User: The target is the bacterial peptide chaperone PqqD: MSTIENHARPRLVRGVRLRWDDLRKLHWLLIPEGALQLNSTAAAILALCNGERTLNAIAAELQKQYQGENVVEDVRHLLSRISKRGLLIVEGIEPEPLPPTEKSNFSSGADLN

The starting design is a 63-residue minibinder: LHNFFYFFSRRNIPLFFEAMAEFFRSKGIKHKPYEVLSEEPHRVLNKNQDEFQRFADEYIARQ

Computed backbone of the complex, before any changes:
């Protein structure tokens, strides 16, 4: 089961910055509360999260560099964790955590109850 | 399987860097805080990732 669809176009929220610390050879994602120390795979994935690529396209791009490796599951897993921290916007889904964007006849399932 | 990232609060980021300097000192490696990490310290970190992570966690917890 996936929380982010294969054709979604993820983007890091405004105010979050991906940085290479050449002094210490570390990748960081700088956020208001502090920073996430990233491994190389996470940094490569997040560098492609600018709203221009689908999840599938991100995975395909990374697969060219890692040849023969299936990265789709890794990408989805990382992006799910990033999204749970409120650091990711997925195009076609409400950028704010507060749904319902439309008035709703068919909202996010709350009507089913 | 893979841990993609670890979170460090604004307060803990400087402590992480201090822990790294102390870790190198314990291995007899001279490394100034403002020098780019050379090949030997980088290799020591890579070979000892679990040990360093444990050292850093313990260092930060005691501050």
């Amino acid at each position: 089961m996936s929380t982010i669809e294969n054709h979604a176009r993820p983007r890091l929220v405004r105010g979050v910055r991906l940085r290479w610390d050449d002094l210490r050879k570390l990748h960081w994602l700088l956020i208001p509360e502090g920073a996430l120390q990233l491994n190389s795979t996470a940094a490569a994935i997040l560098a492609l999260c600018n709203g221009e690529r689908t999840l599938n396209a991100i995975a395909a791009e990374l697969q060219k560099q890692y040849q023969g490796e299936n990265v789709v599951e890794d990408v989805r897993h990382l992006l799910s964790r990033i999204s749970k921290r409120g650091l990711l916007i997925v195009e076609g889904i409400e950028p704010e955590p507060l749904p319902p964007t439309e008035k709703s006849n068919f909202s996010s399932g709350a009507d089913l109850n | 399987l893979h841990n993609f990232f670890y979170f460090f609060s604004r307060r803990n980021i400087p402590l992480f860097f201090e822990a790294m300097a102390e870790f190198f000192r314990s291995k007899g490696i001279k490394h100034k805080p403002y020098e780019v990490l050379s090949e030997e310290p980088h290799r020591v970190l890579n070979k000892n990732q679990d040990e360093f992570q444990r050292f850093a966690d313990e260092y930060i917890a005691r501050q």

Where does it sit?

Reply: All structures and binding outcomes here are computed predictions, with nothing measured experimentally. The binder's strand pairs with the target strand around A35 and Q37. On one side, binder F4 and F5 reach the target helix carrying L78. On the other, the binder's first helix covers target R24, L26 and W28.

User: What does R10L do in the loop after the binder's strand?

Reply: R10 hydrogen-bonds to the backbone of target P32 and E33. The variant is expected to be a much weaker binder than the start. It has no reliable modelled placement, so the loss of arginine's polar side chain is only a plausible cause.

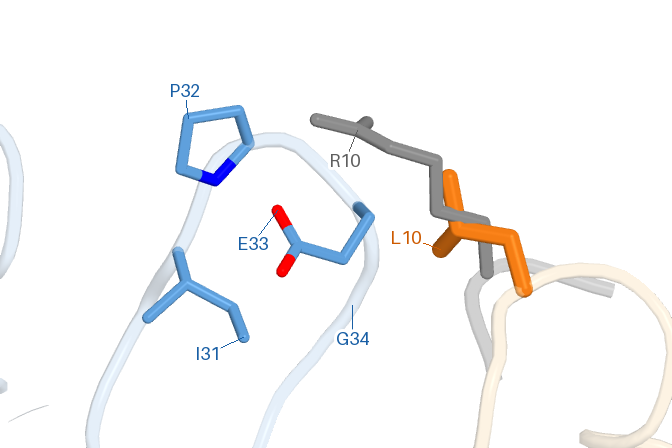
R10L beside target I31, P32, E33 and G34, with the old side chain gray, the new one orange and target residues blue. These views use one predicted model apiece and draw its polar contacts as dashes; the text follows the consensus of the predictions, so the two can differ.

User: And F4L+F5S+L37F?

Reply: Loop residue F4 touches target A42, D74, H77 and L78, strand residue F5 lies among L36, L38, L78, R81, I82 and R85, and loop residue L37 meets target L23 through K25. The combination is predicted to be severely damaging. No dependable arrangement emerges. Shrinking both phenylalanines may cost hydrophobic burial, but the substitutions cannot be judged separately.

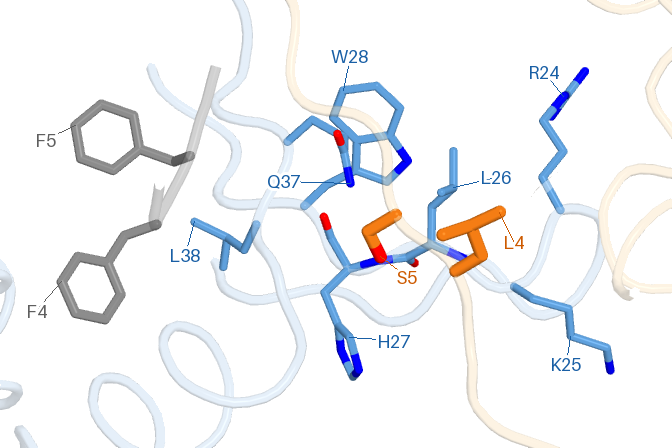
F4L+F5S laid onto the earlier pose, near target R24 through W28, Q37 and L38.

User: How about N3Y+F17Q+L37H?

Reply: Loop residue N3 makes a backbone hydrogen bond to target N39, helix residue F17 rests on target R24 and W28, and L37 adjoins target L23 through K25. This variant underperforms badly in silico. Its position on the target is too uncertain for contacts to explain why.

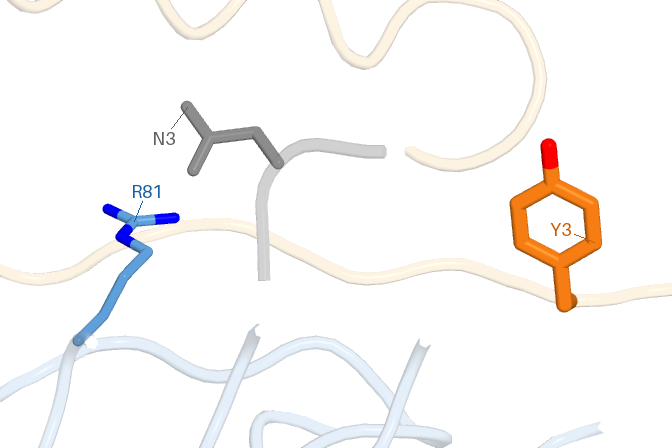
N3Y laid onto the earlier pose, near target R81.

User: What happens with Y34N?

Reply: Y34, in a binder loop, only grazes target L23. The substitution is predicted to be advantageous, and this variant becomes the incumbent, the design that later substitutions build on. Asparagine merely brushes target L23 and R24, so the contacts offer no clear explanation.

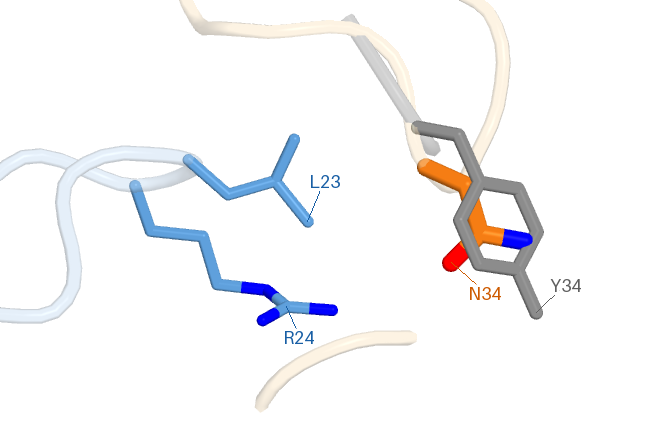
Y34N beside target L23 and R24.

User: What about adding N3F+F4Y+F8V?

Reply: N3 bonds to target N39, and F4 occupies the target's A42, D74, H77 and L78 pocket. F8, on the strand, touches target W28 and Q37 and pairs with A35. Together, the substitutions are expected to enhance affinity greatly, and all join Y34N in the incumbent.

F3 now takes that pocket and also reaches target T41, while Y4 lies against target N39, keeping its backbone pairing. V8 retains target W28 and A35. Binder I13, F16 and F17 gain target W28, Q37 and L26 respectively, although R10 loses its bonds to target P32 and E33. Better pocket filling and a better seated helix may both contribute, but no single substitution can take the credit.

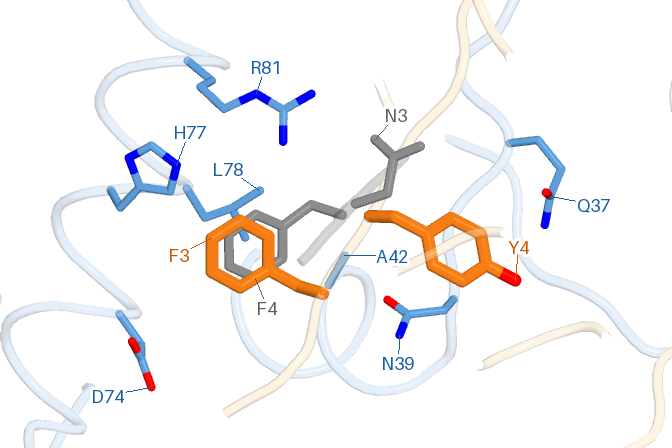
N3F+F4Y among target N39, A42, D74, H77 and L78.

User: How does Q49D fare?

Reply: Q49, in the binder's third helix, hydrogen-bonds to target R81. Aspartate is predicted to destabilize the complex relative to the incumbent. It makes no lasting contact, and binder V8 and I13 leave target W28. Despite its complementary charge, it may be too short to reach R81.

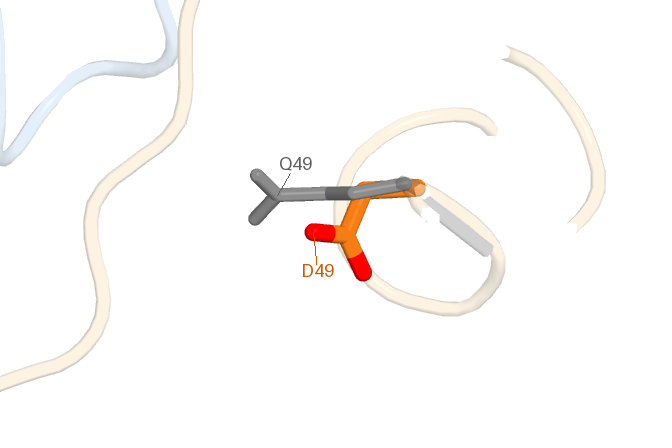
Q49D, with the old binder laid onto the new pose and no target residue near enough to draw.

User: And V36P?

Reply: Loop residue V36 leans on target K25. The variant is expected to be a far weaker binder. Proline keeps that contact, so the cost may lie in how its ring constrains the loop's backbone.

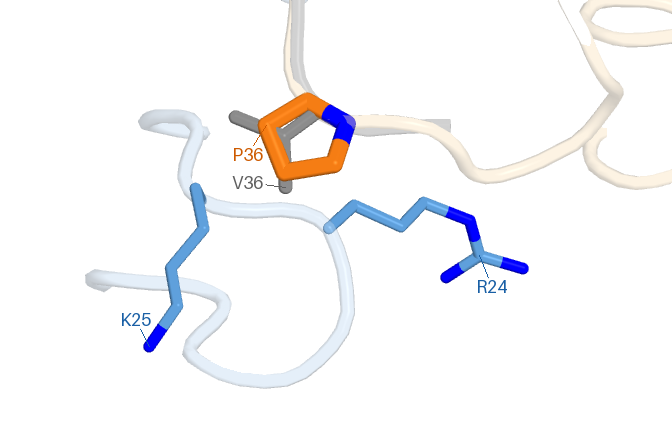
V36P beside target R24 and K25.

User: What comes of F3H+V8I+R10G?

Reply: F3 fills the helical pocket, V8 touches target W28, and in the incumbent R10 bonds to the backbone of target I31 and G34. This set is predicted to be highly damaging. H3 stays in the pocket, adding hydrogen bonds to target D74 and H77, I8 keeps valine's contacts, and G10 pairs with target E33 instead. Burying a more polar ring or loosening the loop could be responsible.

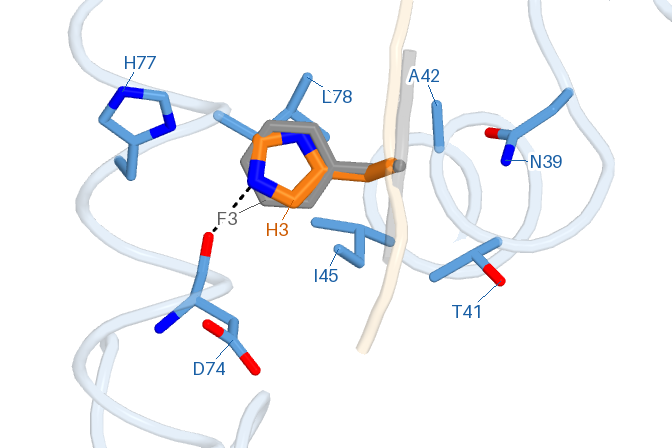
F3H among target T41, A42, D74, H77 and L78.

User: What about F5W on the strand?

Reply: F5 sits between target strand residues L36 and L38 and helix residues L78, R81, I82 and R85. Tryptophan is expected to reduce affinity sharply. It keeps these neighbours except L78, suggesting that the larger ring cannot seat as deeply.

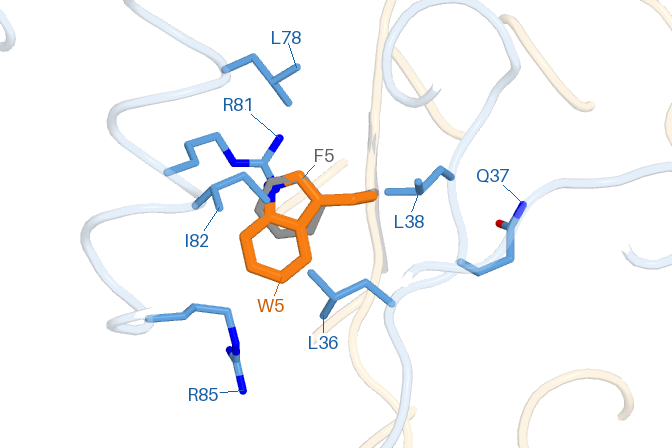
F5W among target L36, L38, L78, R81, I82 and R85.

User: And F3Y+R10T+N34W?

Reply: F3 holds the pocket, R10 bonds to target I31 and G34, and N34 hydrogen-bonds to target R24 in the incumbent. The combination is predicted to be tolerated, about level with the incumbent, which stays. Y3 remains in the pocket and bonds to target H77 and the L78 backbone, T10 skims target E33 and G34, and W34 has no steady partner. Gains may offset losses, or each change may matter little.

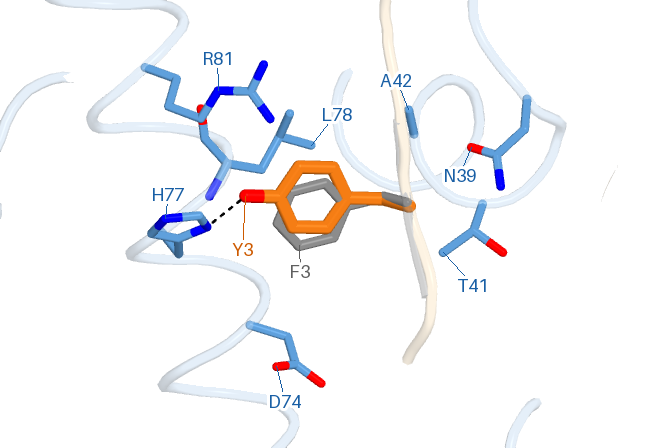
F3Y among target T41, A42, H77 and L78.

User: How does S9N+R10Y+V36I compare?

Reply: All are loop positions: S9 lightly meets target E33 and G34, R10 bonds to target I31 and G34, and V36 touches target K25. The variant underperforms in silico. Those contacts persist, and Y10 also lies against target E33, so the reason is unclear.

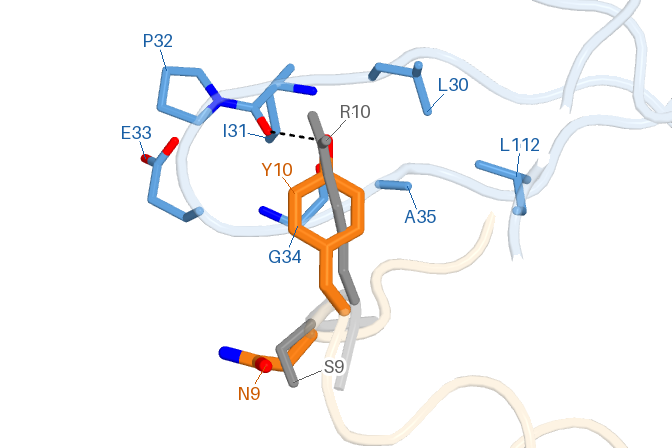
S9N+R10Y beside target L30 through A35.

User: What does V36A do?

Reply: It trims the valine resting on target K25, and is expected to give a weaker binder. Alanine touches target R24 instead, while binder V8 and I13 lose target W28 and Q49 loses target R81. Valine may help position the binder beyond its own contact.

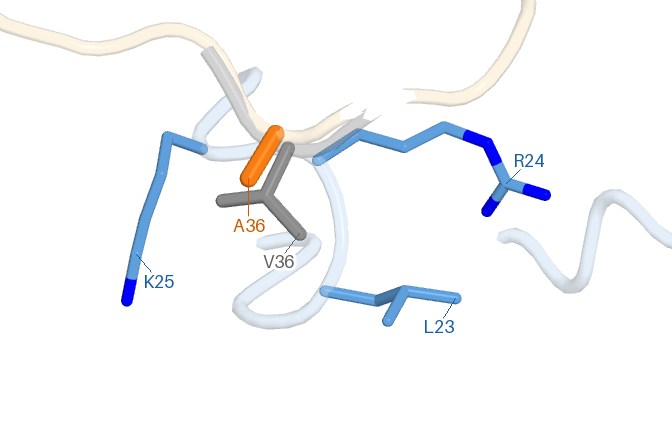
V36A near target L23, R24 and K25, with the old binder laid onto the new pose.

User: And F3G?

Reply: The F3 ring contacts target T41, A42, D74, H77 and L78. Removing it is predicted to destabilize the complex severely. Glycine hardly engages the pocket, and binder H2 loses its backbone bond to target T41. This single substitution suggests that the ring is an anchor.

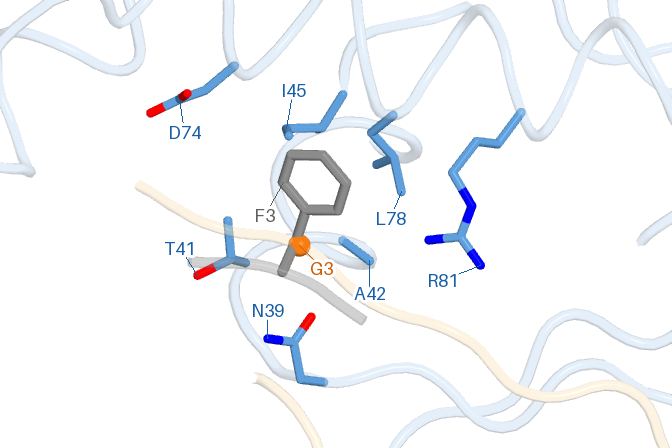
F3G among target N39, T41, A42, D74 and L78.

User: What about L1M+R10N+N34T?

Reply: L1, at the binder's tip, touches target T41, Y66, V71 and D74. R10 bonds to target I31 and G34, and N34 to target R24. In silico, the variant underperforms by a wide margin. M1 adds target L62, but N10 shifts its bonds to target P32 and E33, T34 disengages, and V8 loses target W28. The losses plausibly outweigh methionine's extra reach.

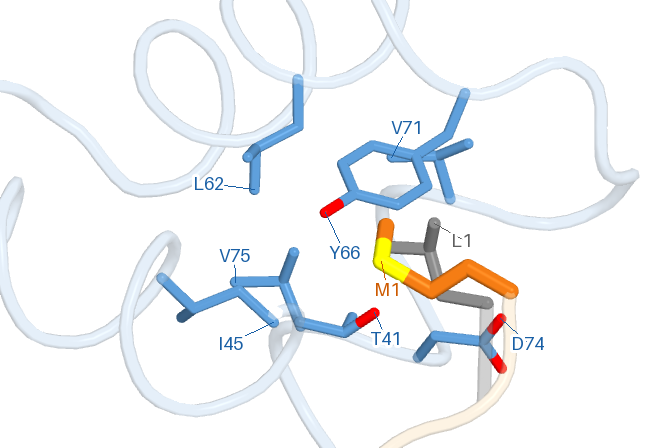
L1M among target T41, L62, Y66, V71 and D74.

User: How does F7N fare?

Reply: Strand residue F7 spans target I31, E33, L36 and R85. Asparagine is expected to reduce affinity greatly. Only the L36 contact survives, probably because a small polar group cannot cover this broad patch.

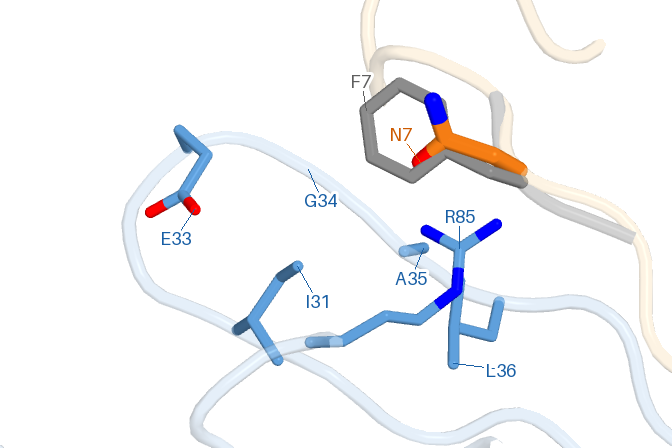
F7N beside target I31, E33, L36 and R85.

User: And R10S?

Reply: R10 lies against target G34 and bonds to the backbone there and at I31. Serine is predicted to be damaging. It only grazes G34, which suggests that reaching this loop helps, though the tolerated variant containing R10T shows that the bonds are not always essential.

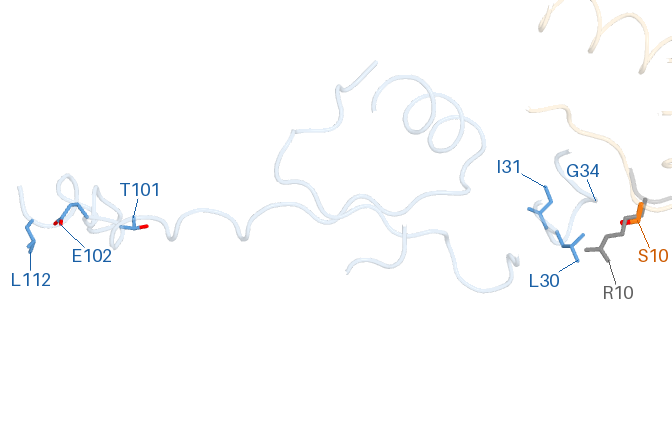
R10S near target L30, I31 and G34.

User: What happens with F17W in the first helix?

Reply: F17 rests against target R24, L26 and W28. The variant is expected to be a much weaker binder. Tryptophan keeps those partners, but binder I13 loses target W28 and Q49 loses target R81, even as Y4 and R10 gain hydrogen bonds. The extra bulk may shift how the binder sits.

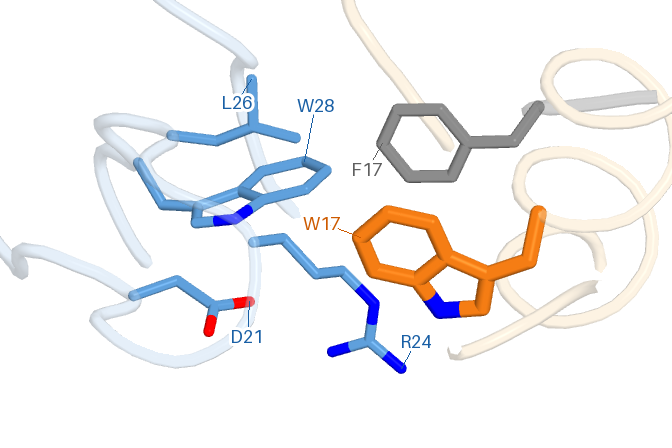
F17W beside target D21, R24, L26 and W28.

User: And V8L?

Reply: V8 touches target W28 and pairs with the A35 backbone. Leucine is predicted to destabilize the complex strongly. Both contacts remain, so they do not explain the result. Compact, beta-branched valine may better suit the strand and the space beside W28.

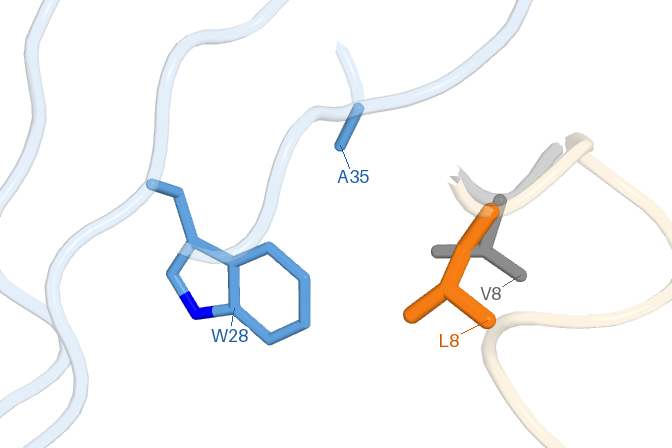
V8L beside target W28 and A35.

User: Which design is best overall?

Reply: The incumbent, carrying N3F+F4Y+F8V+Y34N, is expected to be a far stronger binder than the start, and its interface is modelled with confidence.

Its sequence is: LHFYFYFVSRRNIPLFFEAMAEFFRSKGIKHKPNEVLSEEPHRVLNKNQDEFQRFADEYIARQ

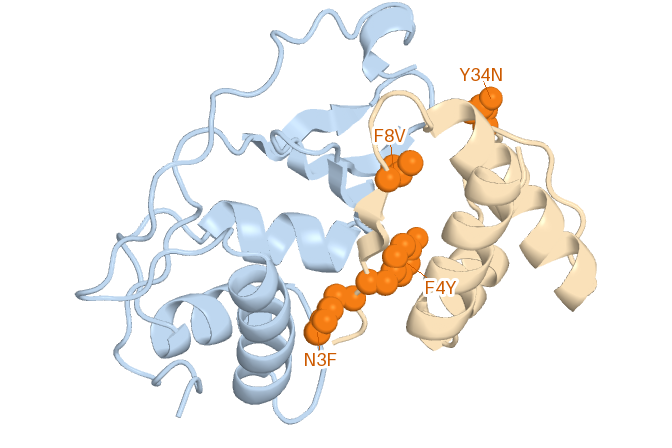
The whole final complex, with the target pale blue, the binder pale orange and the N3F+F4Y+F8V+Y34N side chains as orange spheres.

User: What does this target want from a binder?

Reply: The predictions favor a binder backbone paired with target A35, Q37 and N39, anchored by aromatic side chains: F3 in the helical pocket, F5 between the target's strand and helix, and F7 across target I31, L36 and R85. Tyrosine at binder position 3 is tolerated in one combination. Around target W28, they favor compact V8 alongside I13 and F17. Binder R10, N34 and Q49 supply peripheral hydrogen bonds, and V36 supports the loop against target K25.

They disfavor stripping the rings from binder positions 3 and 7, enlarging 5 or 17 to tryptophan, and placing leucine at 8, leucine or serine at 10, proline or alanine at 36, or aspartate at 49. Fit appears to matter more than added bulk or extra hydrogen bonds.